Side-chain swaps in a minibinder against ribosomal protein uL10

The target was bacterial large ribosomal subunit protein uL10: MTKGEDDMPKTKEQKGAVIDKLTSELKGTEFGVLTDFQGLSMSNLDDFRKKAREQGVKYTAVKSSLFDIAAKHAGLSGVQTAKTGKSYALAYGGQDEVSIAKLVHQFAKGSDNKVHIALGIVNGEVVPAETVTQLALLPSQKELLARVVGSLNAPASNFVYALNWNLQSFYNVIKAIQAKG

The starting binder was: LAGNERAMRALQAAHRRIRRRYANVGRELDRLAREGGDPDDVRRVRRALERAARDFDALYERVYASLLQTYRDLDFLLMVRNPERRRAAARRQ

Structure prediction before any mutation:
Amino acid sequence: MTKGEDDMPKTKEQKGAVIDKLTSELKGTEFGVLTDFQGLSMSNLDDFRKKAREQGVKYTAVKSSLFDIAAKHAGLSGVQTAKTGKSYALAYGGQDEVSIAKLVHQFAKGSDNKVHIALGIVNGEVVPAETVTQLALLPSQKELLARVVGSLNAPASNFVYALNWNLQSFYNVIKAIQAKG
Amino acid sequence: LAGNERAMRALQAAHRRIRRRYANVGRELDRLAREGGDPDDVRRVRRALERAARDFDALYERVYASLLQTYRDLDFLLMVRNPERRRAAARRQ
Repeated sequence: MTKGEDDMPKTKEQKGAVIDKLTSELKGTEFGVLTDFQGLSMSNLDDFRKKAREQGVKYTAVKSSLFDIAAKHAGLSGVQTAKTGKSYALAYGGQDEVSIAKLVHQFAKGSDNKVHIALGIVNGEVVPAETVTQLALLPSQKELLARVVGSLNAPASNFVYALNWNLQSFYNVIKAIQAKG
Repeated sequence: LAGNERAMRALQAAHRRIRRRYANVGRELDRLAREGGDPDDVRRVRRALERAARDFDALYERVYASLLQTYRDLDFLLMVRNPERRRAAARRQ
């Protein structure tokens, strides 16, 4: 972008275009996380964007007043970011809600308290920041499903098999003591 | 998931079966002691048996807790994905 375009106040038509784009992105977003940030260096921000892009996640700064309007237009309830005075960025895309939650949670955790999760978007609805944090703490979806499948197939059998050998040893020792007597 | 309840019940049943077998060994050891088994041998085996039973119970508790947590994690993920379940859960809190 040219220097002059970045420095100029946006016109009503330019703000409308930003709102329309954000609305479209929010309606198409299956998994998204909104973060706030303050005092973050451009180097740290660019490093995270690069890491996010490797996982298919876009991380885009959003103006809070325009985001709140776009969220309302997209049918998302309870989004009020403009009153906070904070800067916001939206993470969206990726493979699933657990992976994007982990990515953003790790970024926030390593940010020296400069980045916080504000809310999540899952299947067209807002979820609180606490839900995003809980998602980040789950095993990966692949790992979780593997554990579930494994638990249906063999958990009791493996448990019993591992322990039966100990019991046989005790009976053998008792027989040995009897033979002394 | 109806399957996860069945797996949890099967694990509980296996735990009960193994505990009964340890108790049976304990009774055989009691009989041996009454019938003149070497007191030092009986005491050593009893201590080993009690330690094994405690280790078994500890292992069971870890396996049970891990499996229960796995199913709770899955239920949470499914709740987050399902707007109807998410809204119902919010009303109950």

All structures and binding effects were computed, not measured.

The first step changed binder Leu32 to Val and Phe76 to Asn. Leu32, in helix 1, had rested on target Ile177 and Gln178, and Phe76, in helix 2, on target Gln134, Leu135 and Leu138. The swaps were predicted to compromise binding relative to the starting design, which remained the reference. The variant could not be placed reliably, but both swaps plausibly removed hydrophobic packing.

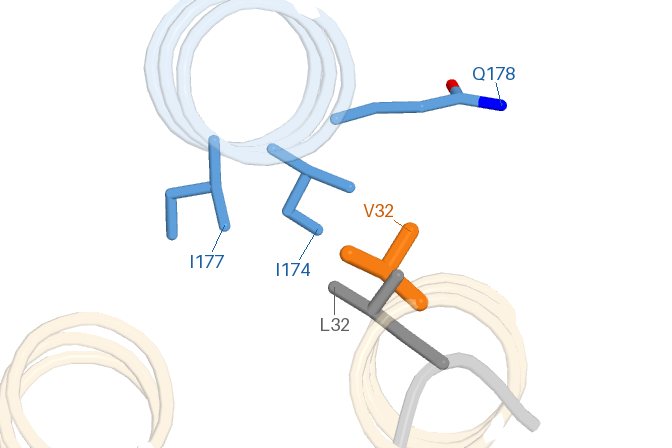
Leu32 to Val, with the old side chain gray, the new one orange and target Ile174, Ile177 and Gln178 blue. Throughout, dashed lines are the polar contacts of just the one model drawn; a bond that most other predictions lack is treated as absent in the text.

Next, binder Glu28 to Met and Arg31 to Asn replaced helix 1 residues that grazed target Tyr171 and Ile174, and Gln178, respectively. With these introduced, predicted binding held steady, and the reference stayed. Met28 packed against Tyr171 and Ile174 while Asn31 made no lasting contact, so the effects may have been small or offsetting.

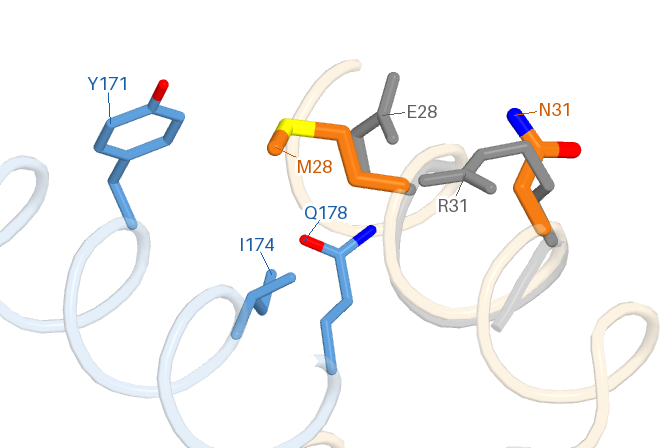
Glu28 to Met and Arg31 to Asn, with target Tyr171, Ile174 and Gln178.

The third step combined binder Asn24 to Asp, Asp41 to Glu and Leu74 to Ala. Asn24 had brushed target Tyr171, Asp41 had touched target Ile177 and paired with Lys180, and Leu74 had lain on target Leu144 and Val148. The modelled variant seemed no different as a binder and was not kept. Asp24 and Glu41 preserved their contacts, whereas Ala74 scarcely reached its partners. New packing nearby, including binder Thr70 on target Val148, may have compensated.

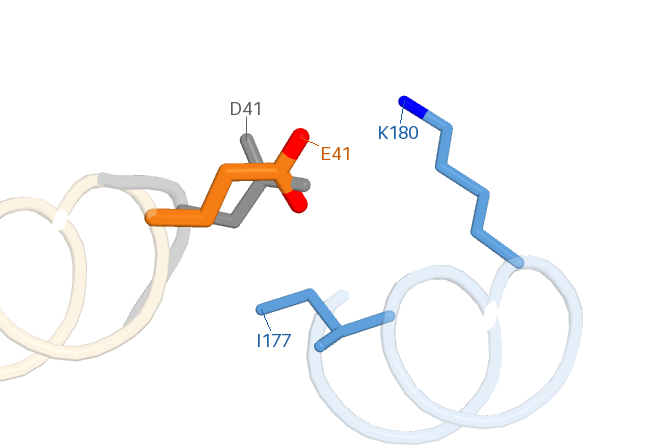
Asp41 to Glu, with target Ile177 and Lys180.

Binder Ala14 to Met, Leu74 to Arg and Arg81 to Phe followed. Ala14 had skimmed target Phe159 and Val160, Leu74 had covered target Leu144 and Val148, and Arg81 had formed a salt bridge with target Glu97 and hydrogen bonds to Asn123 and Gln141. The binder ended up with far worse predicted binding and no dependable pose. Placing a charge against hydrophobic residues and removing the salt bridge were both likely costs.

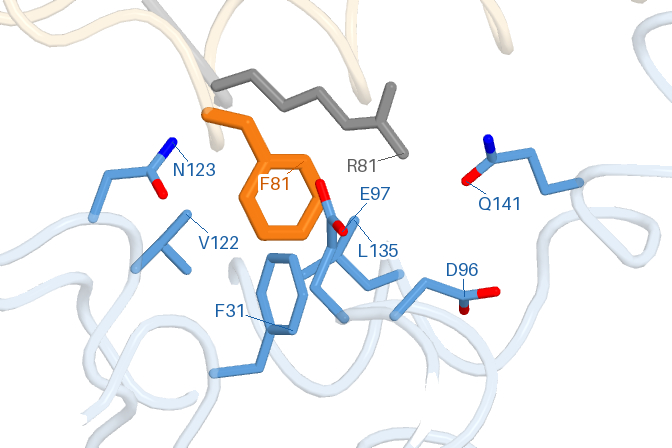
Arg81 to Phe, laid onto the reference pose, with target Glu97, Asn123 and Gln141.

The fifth step changed binder Asp73 to Gly and Arg86 to Glu. Asp73 had contacted target Leu138 and Leu144, while Arg86, in helix 3, had paired with target Glu125 and touched Val127. The variant was expected to bind more weakly than the reference. Its placement was uncertain, but glycine may have loosened helix 2, and glutamate may have repelled Glu125.

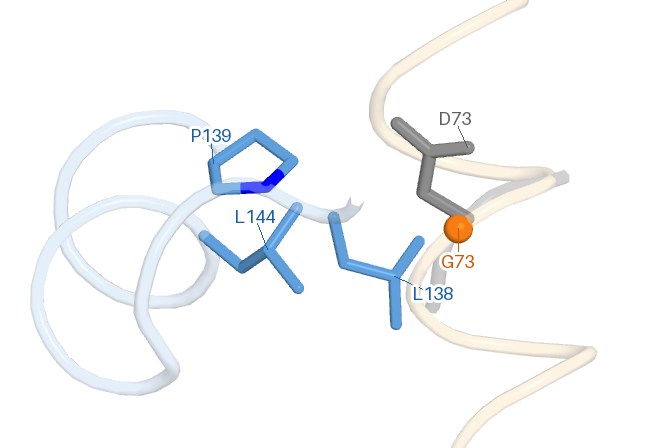
Asp73 to Gly, with target Leu138, Pro139 and Leu144.

Binder Ala2 to Leu, at a site without stable target contact, was paired with Tyr60 to Phe, where the tyrosine had leaned on target Phe159. All told, the variant was predicted to bind no differently and was set aside. Neither new residue held a contact, suggesting that the contact made by Tyr60 contributed little.

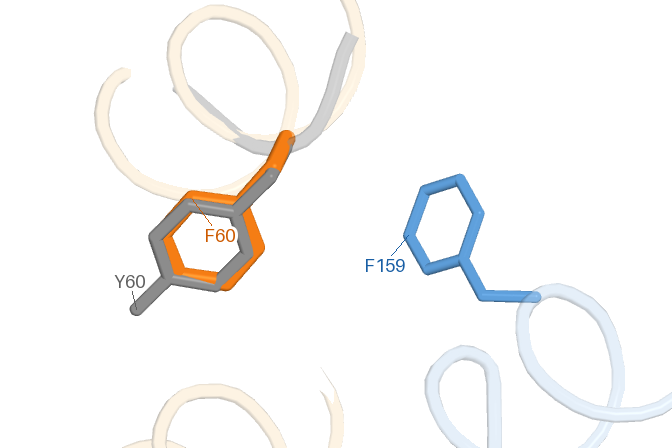
Tyr60 to Phe, with target Phe159.

The seventh step introduced binder Leu29 to Phe, Leu32 to Val and Asp73 to Tyr. Leu29 had just reached target Ile174, Leu32 had met target Ile177 and Gln178, and Asp73 target Leu138 and Leu144. In the calculation, the swaps appeared to impair binding. No trustworthy pose emerged, so contacts could not explain the loss.

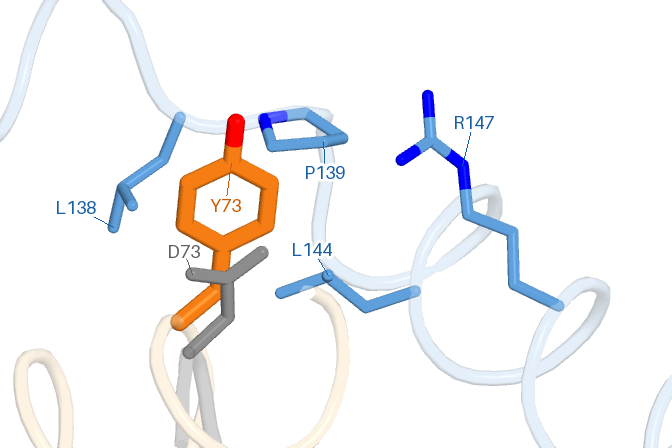
Asp73 to Tyr, with target Leu138, Pro139, Leu144 and Arg147.

Binder Leu32 to Phe, again beside target Ile177 and Gln178, then accompanied Tyr71 to Arg. Tyr71 had packed against target Val148 and hydrogen-bonded to Ser151. When both entered the reference, predicted binding declined. The geometry was unresolved, though a rigid ring may have fitted poorly at position 32, and arginine may have been ill suited to the nonpolar Val148.

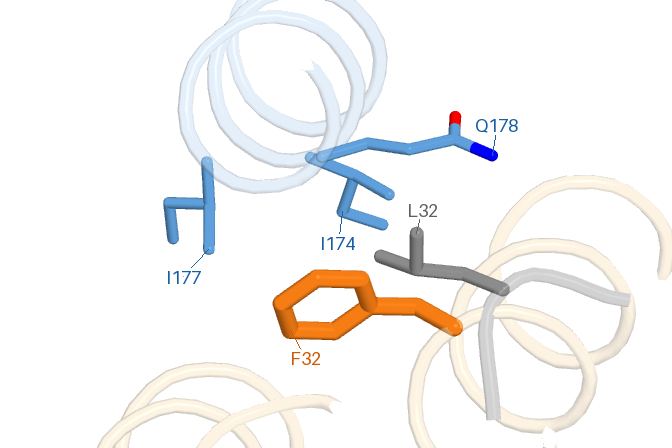
Leu32 to Phe, with target Ile174, Ile177 and Gln178.

The ninth step joined binder Leu32 to Phe with Asp73 to Pro and Arg86 to Lys. The old residues had engaged target Ile177 and Gln178, Leu138 and Leu144, and Glu125 and Val127, respectively. Modelled with the target, the variant seemed a weaker binder, leaving the starting design as the reference. It had no reliable pose. Proline could have disrupted helix 2, although its effect was not isolated.

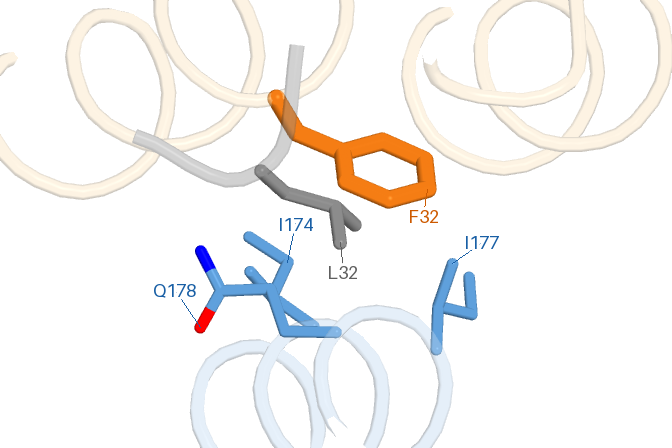
Leu32 to Phe, beside target Ile174, Ile177 and Gln178.

Binder Ala52 to Ser and Phe56 to Ala came next, in helix 2. Ala52 had touched target Phe170, and Phe56 target Phe159 and Leu163. The binder ended up with far better predicted binding and became the reference. Ser52 still met Phe170 and Ala56 retained Leu163, while binder His15 and Ile18 now packed against Phe159, and binder Thr70 against target Val148. Removing the bulky ring may have let helix 1 close onto the target, though the swaps were not tested separately.

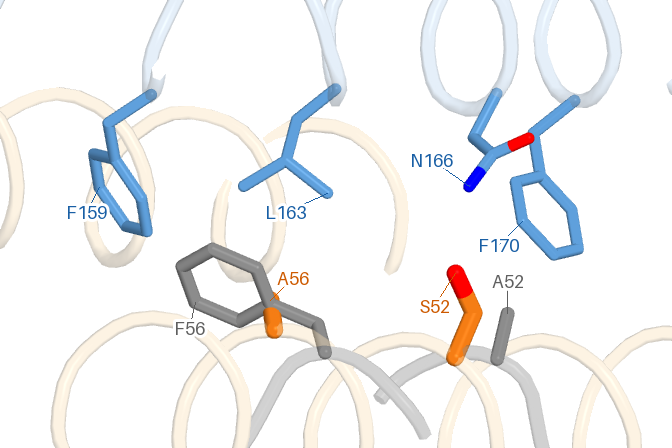
Phe56 to Ala and Ala52 to Ser, with target Phe159, Leu163, Asn166 and Phe170.

The eleventh step changed binder Leu49 to Gly and Leu74 to Ile, whose leucines had rested on target Phe170 and Val148, respectively. This variant was expected to bind less tightly than the new reference and was dropped. Ile74 contacted target Leu144 and Val148, but Gly49 hardly reached Phe170. Lost packing and a more flexible helix at position 49 offered a plausible explanation.

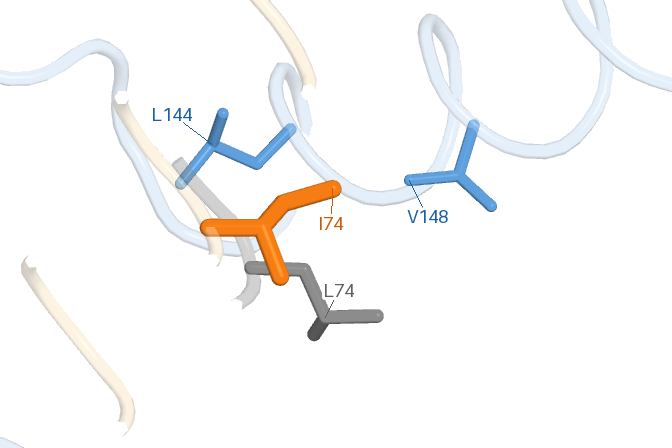
Leu74 to Ile, with target Leu144 and Val148.

Binder Val63 to Met and Leu74 to Trp were then made in helix 2, where Val63 had grazed target Pro155 and Leu74 had sat on target Val148. Overall, the variant was computed to bind more strongly, and it became the reference. Met63 reached target Pro155 and Phe159, Trp74 spanned target Leu144, Leu145 and Val148, and binder Tyr71 gained a hydrogen bond to the backbone of target Ser151. The larger side chains probably covered these hydrophobic patches more fully.

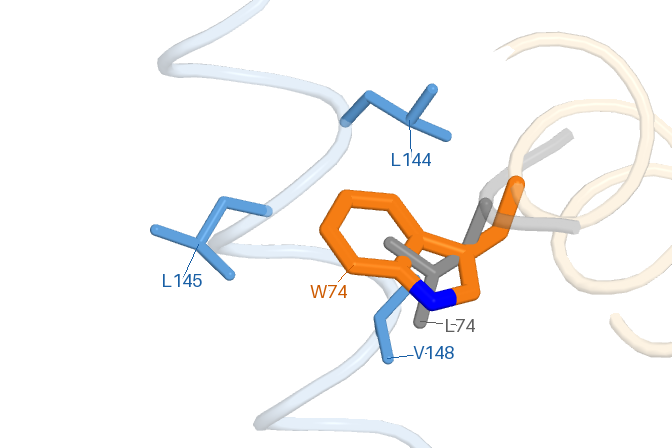
Leu74 to Trp, with target Leu144, Leu145 and Val148.

The thirteenth step changed binder His15 to Trp and Val45 to Phe. His15 had lain against target Phe159, and Val45 against target Phe170. The swaps were predicted to compromise binding severely and were not kept. Trp15 retained Phe159 and Phe45 touched target Phe170, Val173 and Ile174, but binder Val25 lost Phe170 and binder Leu29 lost Ile174. The added bulk may have wedged helix 1 away from the target.

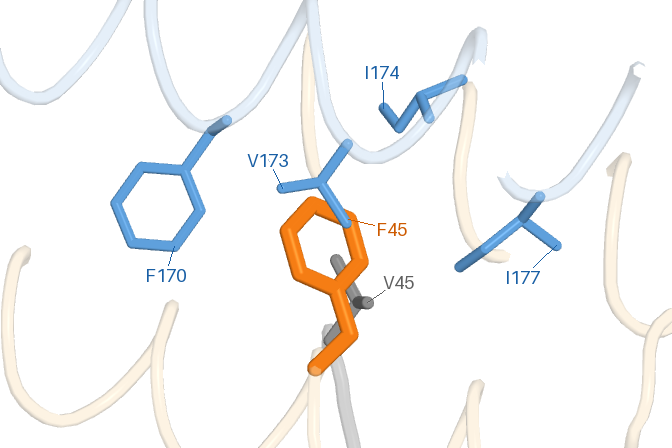
Val45 to Phe, with target Phe170, Val173, Ile174 and Ile177.

Binder Phe76 to Ser and Val80 to Tyr altered the end of helix 2. Phe76 had covered target Thr131, Gln134, Leu135 and Leu138, and Val80 target Val122, Thr131 and Leu135. With these introduced, predicted binding declined sharply. Ser76 held no contact, while Tyr80 lost Val122 and hydrogen-bonded to Gln134. That bond probably could not replace the missing hydrophobic packing.

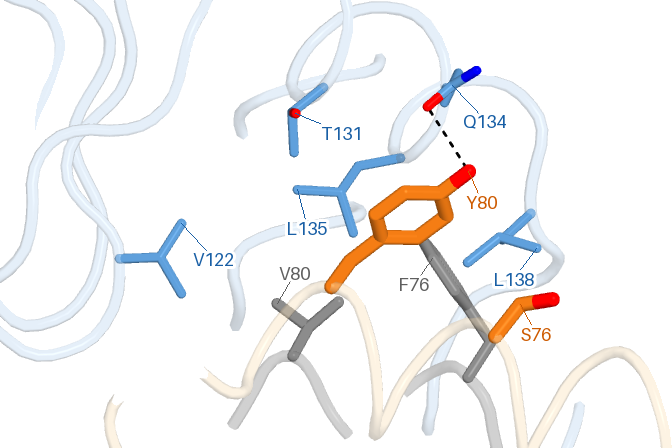
Val80 to Tyr and Phe76 to Ser, with target Val122, Thr131, Gln134, Leu135 and Leu138.

The fifteenth step changed binder Leu49 to Phe and Arg87 to Phe. Leu49 had contacted target Phe170, and Arg87, in helix 3, had formed a salt bridge with target Glu125. The modelled variant seemed to bind about as well, so the reference stayed. Phe49 kept Phe170 and Phe87 made no stable contact, suggesting that the salt bridge was dispensable or that its loss was offset.

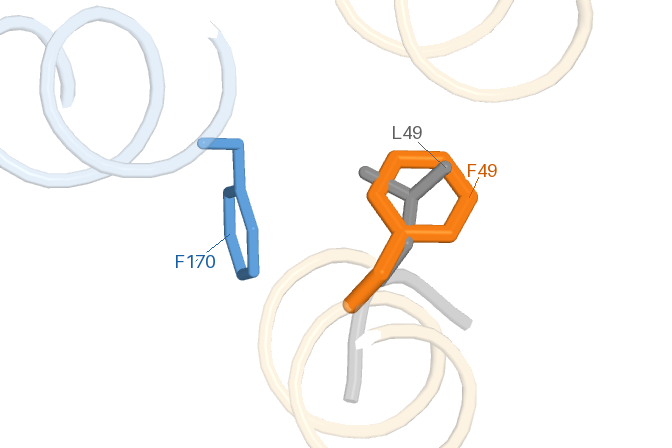
Leu49 to Phe, with target Phe170.

Binder Gly37 to Tyr, Asp41 to Glu and Leu49 to Trp were then combined. Gly37, in the loop between helices 1 and 2, had lacked a lasting contact, Asp41 had engaged target Ile177 and Lys180, and Leu49 target Phe170. The binder ended up binding better in the prediction and became the reference. Tyr37 lay across target Ile177, Gln178 and Gly181, Glu41 kept Ile177 without the Lys180 salt bridge, and Trp49 stayed on Phe170. Binder Arg31 also gained a hydrogen bond to Gln178. Extending the interface into the loop may have helped, although no swap could be credited alone.

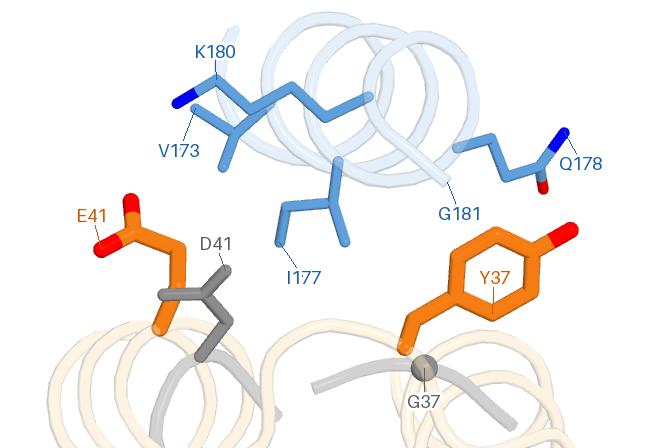
Asp41 to Glu and Gly37 to Tyr, with target Ile177, Gln178, Lys180 and Gly181.

The seventeenth step changed binder Leu32 to Phe and Glu84 to Asp. Leu32 had packed against target Ile174, Ile177 and Gln178, while Glu84, in helix 3, had no regular partner on the target. The variant was expected to bind more weakly than the reference. Phe32 kept the same partners and Asp84 gained none, but binder Val42 lost Ile177. The ring may have crowded this site, consistent with the earlier Phe32 variants.

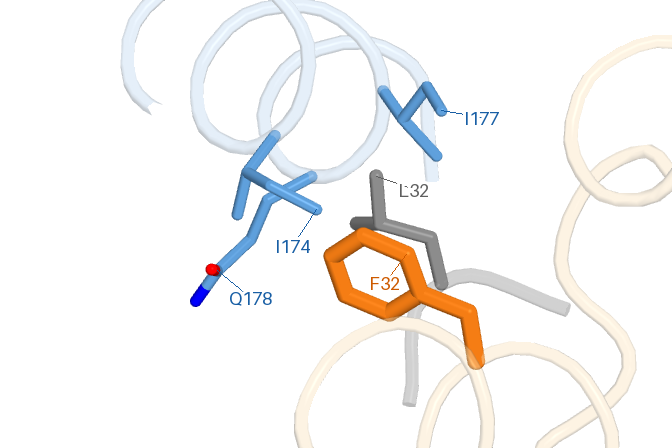
Leu32 to Phe, shown with target Ile174, Ile177 and Gln178.

The best design came from the sixteenth step and was predicted to bind far better than the start, with a confidently modelled interface. It carried Gly37 to Tyr, Asp41 to Glu, Leu49 to Trp, Ala52 to Ser, Phe56 to Ala, Val63 to Met and Leu74 to Trp.

Its sequence was: LAGNERAMRALQAAHRRIRRRYANVGRELDRLAREGYDPDEVRRVRRAWERSARDADALYERMYASLLQTYRDWDFLLMVRNPERRRAAARRQ

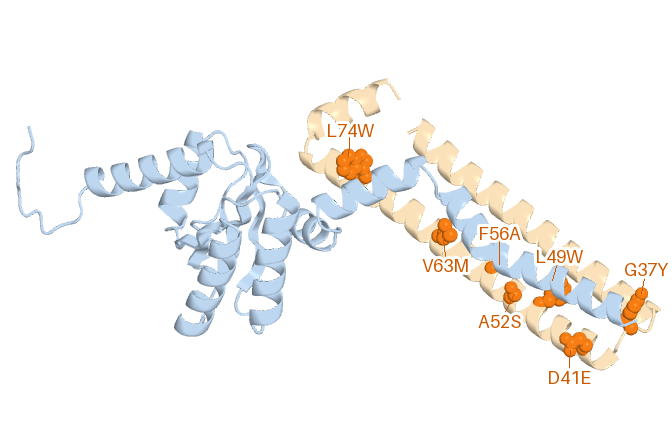
The final complex, with the target pale blue, the binder pale orange and side chains that differ from the start as orange spheres.

The predictions favored hydrophobic cover of the target from Leu144 to Ile177, with side chains sized to each site. Large binder residues were accommodated at Trp74, Met63, Trp49 and Tyr37, facing target Val148, Pro155, Phe170 and Ile177, respectively. Smaller ones were favored at binder positions 56 and 45, apparently leaving room for helix 1. The preferred designs also kept binder Leu32 against target Ile177, Phe76 and Val80 around target Leu135, Tyr71 bonded to target Ser151 and Arg81 paired with target Glu97. Because swaps came in groups, these assignments remained inferences. With that caveat, the predictions favored avoiding valine or phenylalanine at binder position 32, extra bulk at 15 and 45, arginine at 71 or 74, small polar residues at 76, and glycine or proline within helix 2.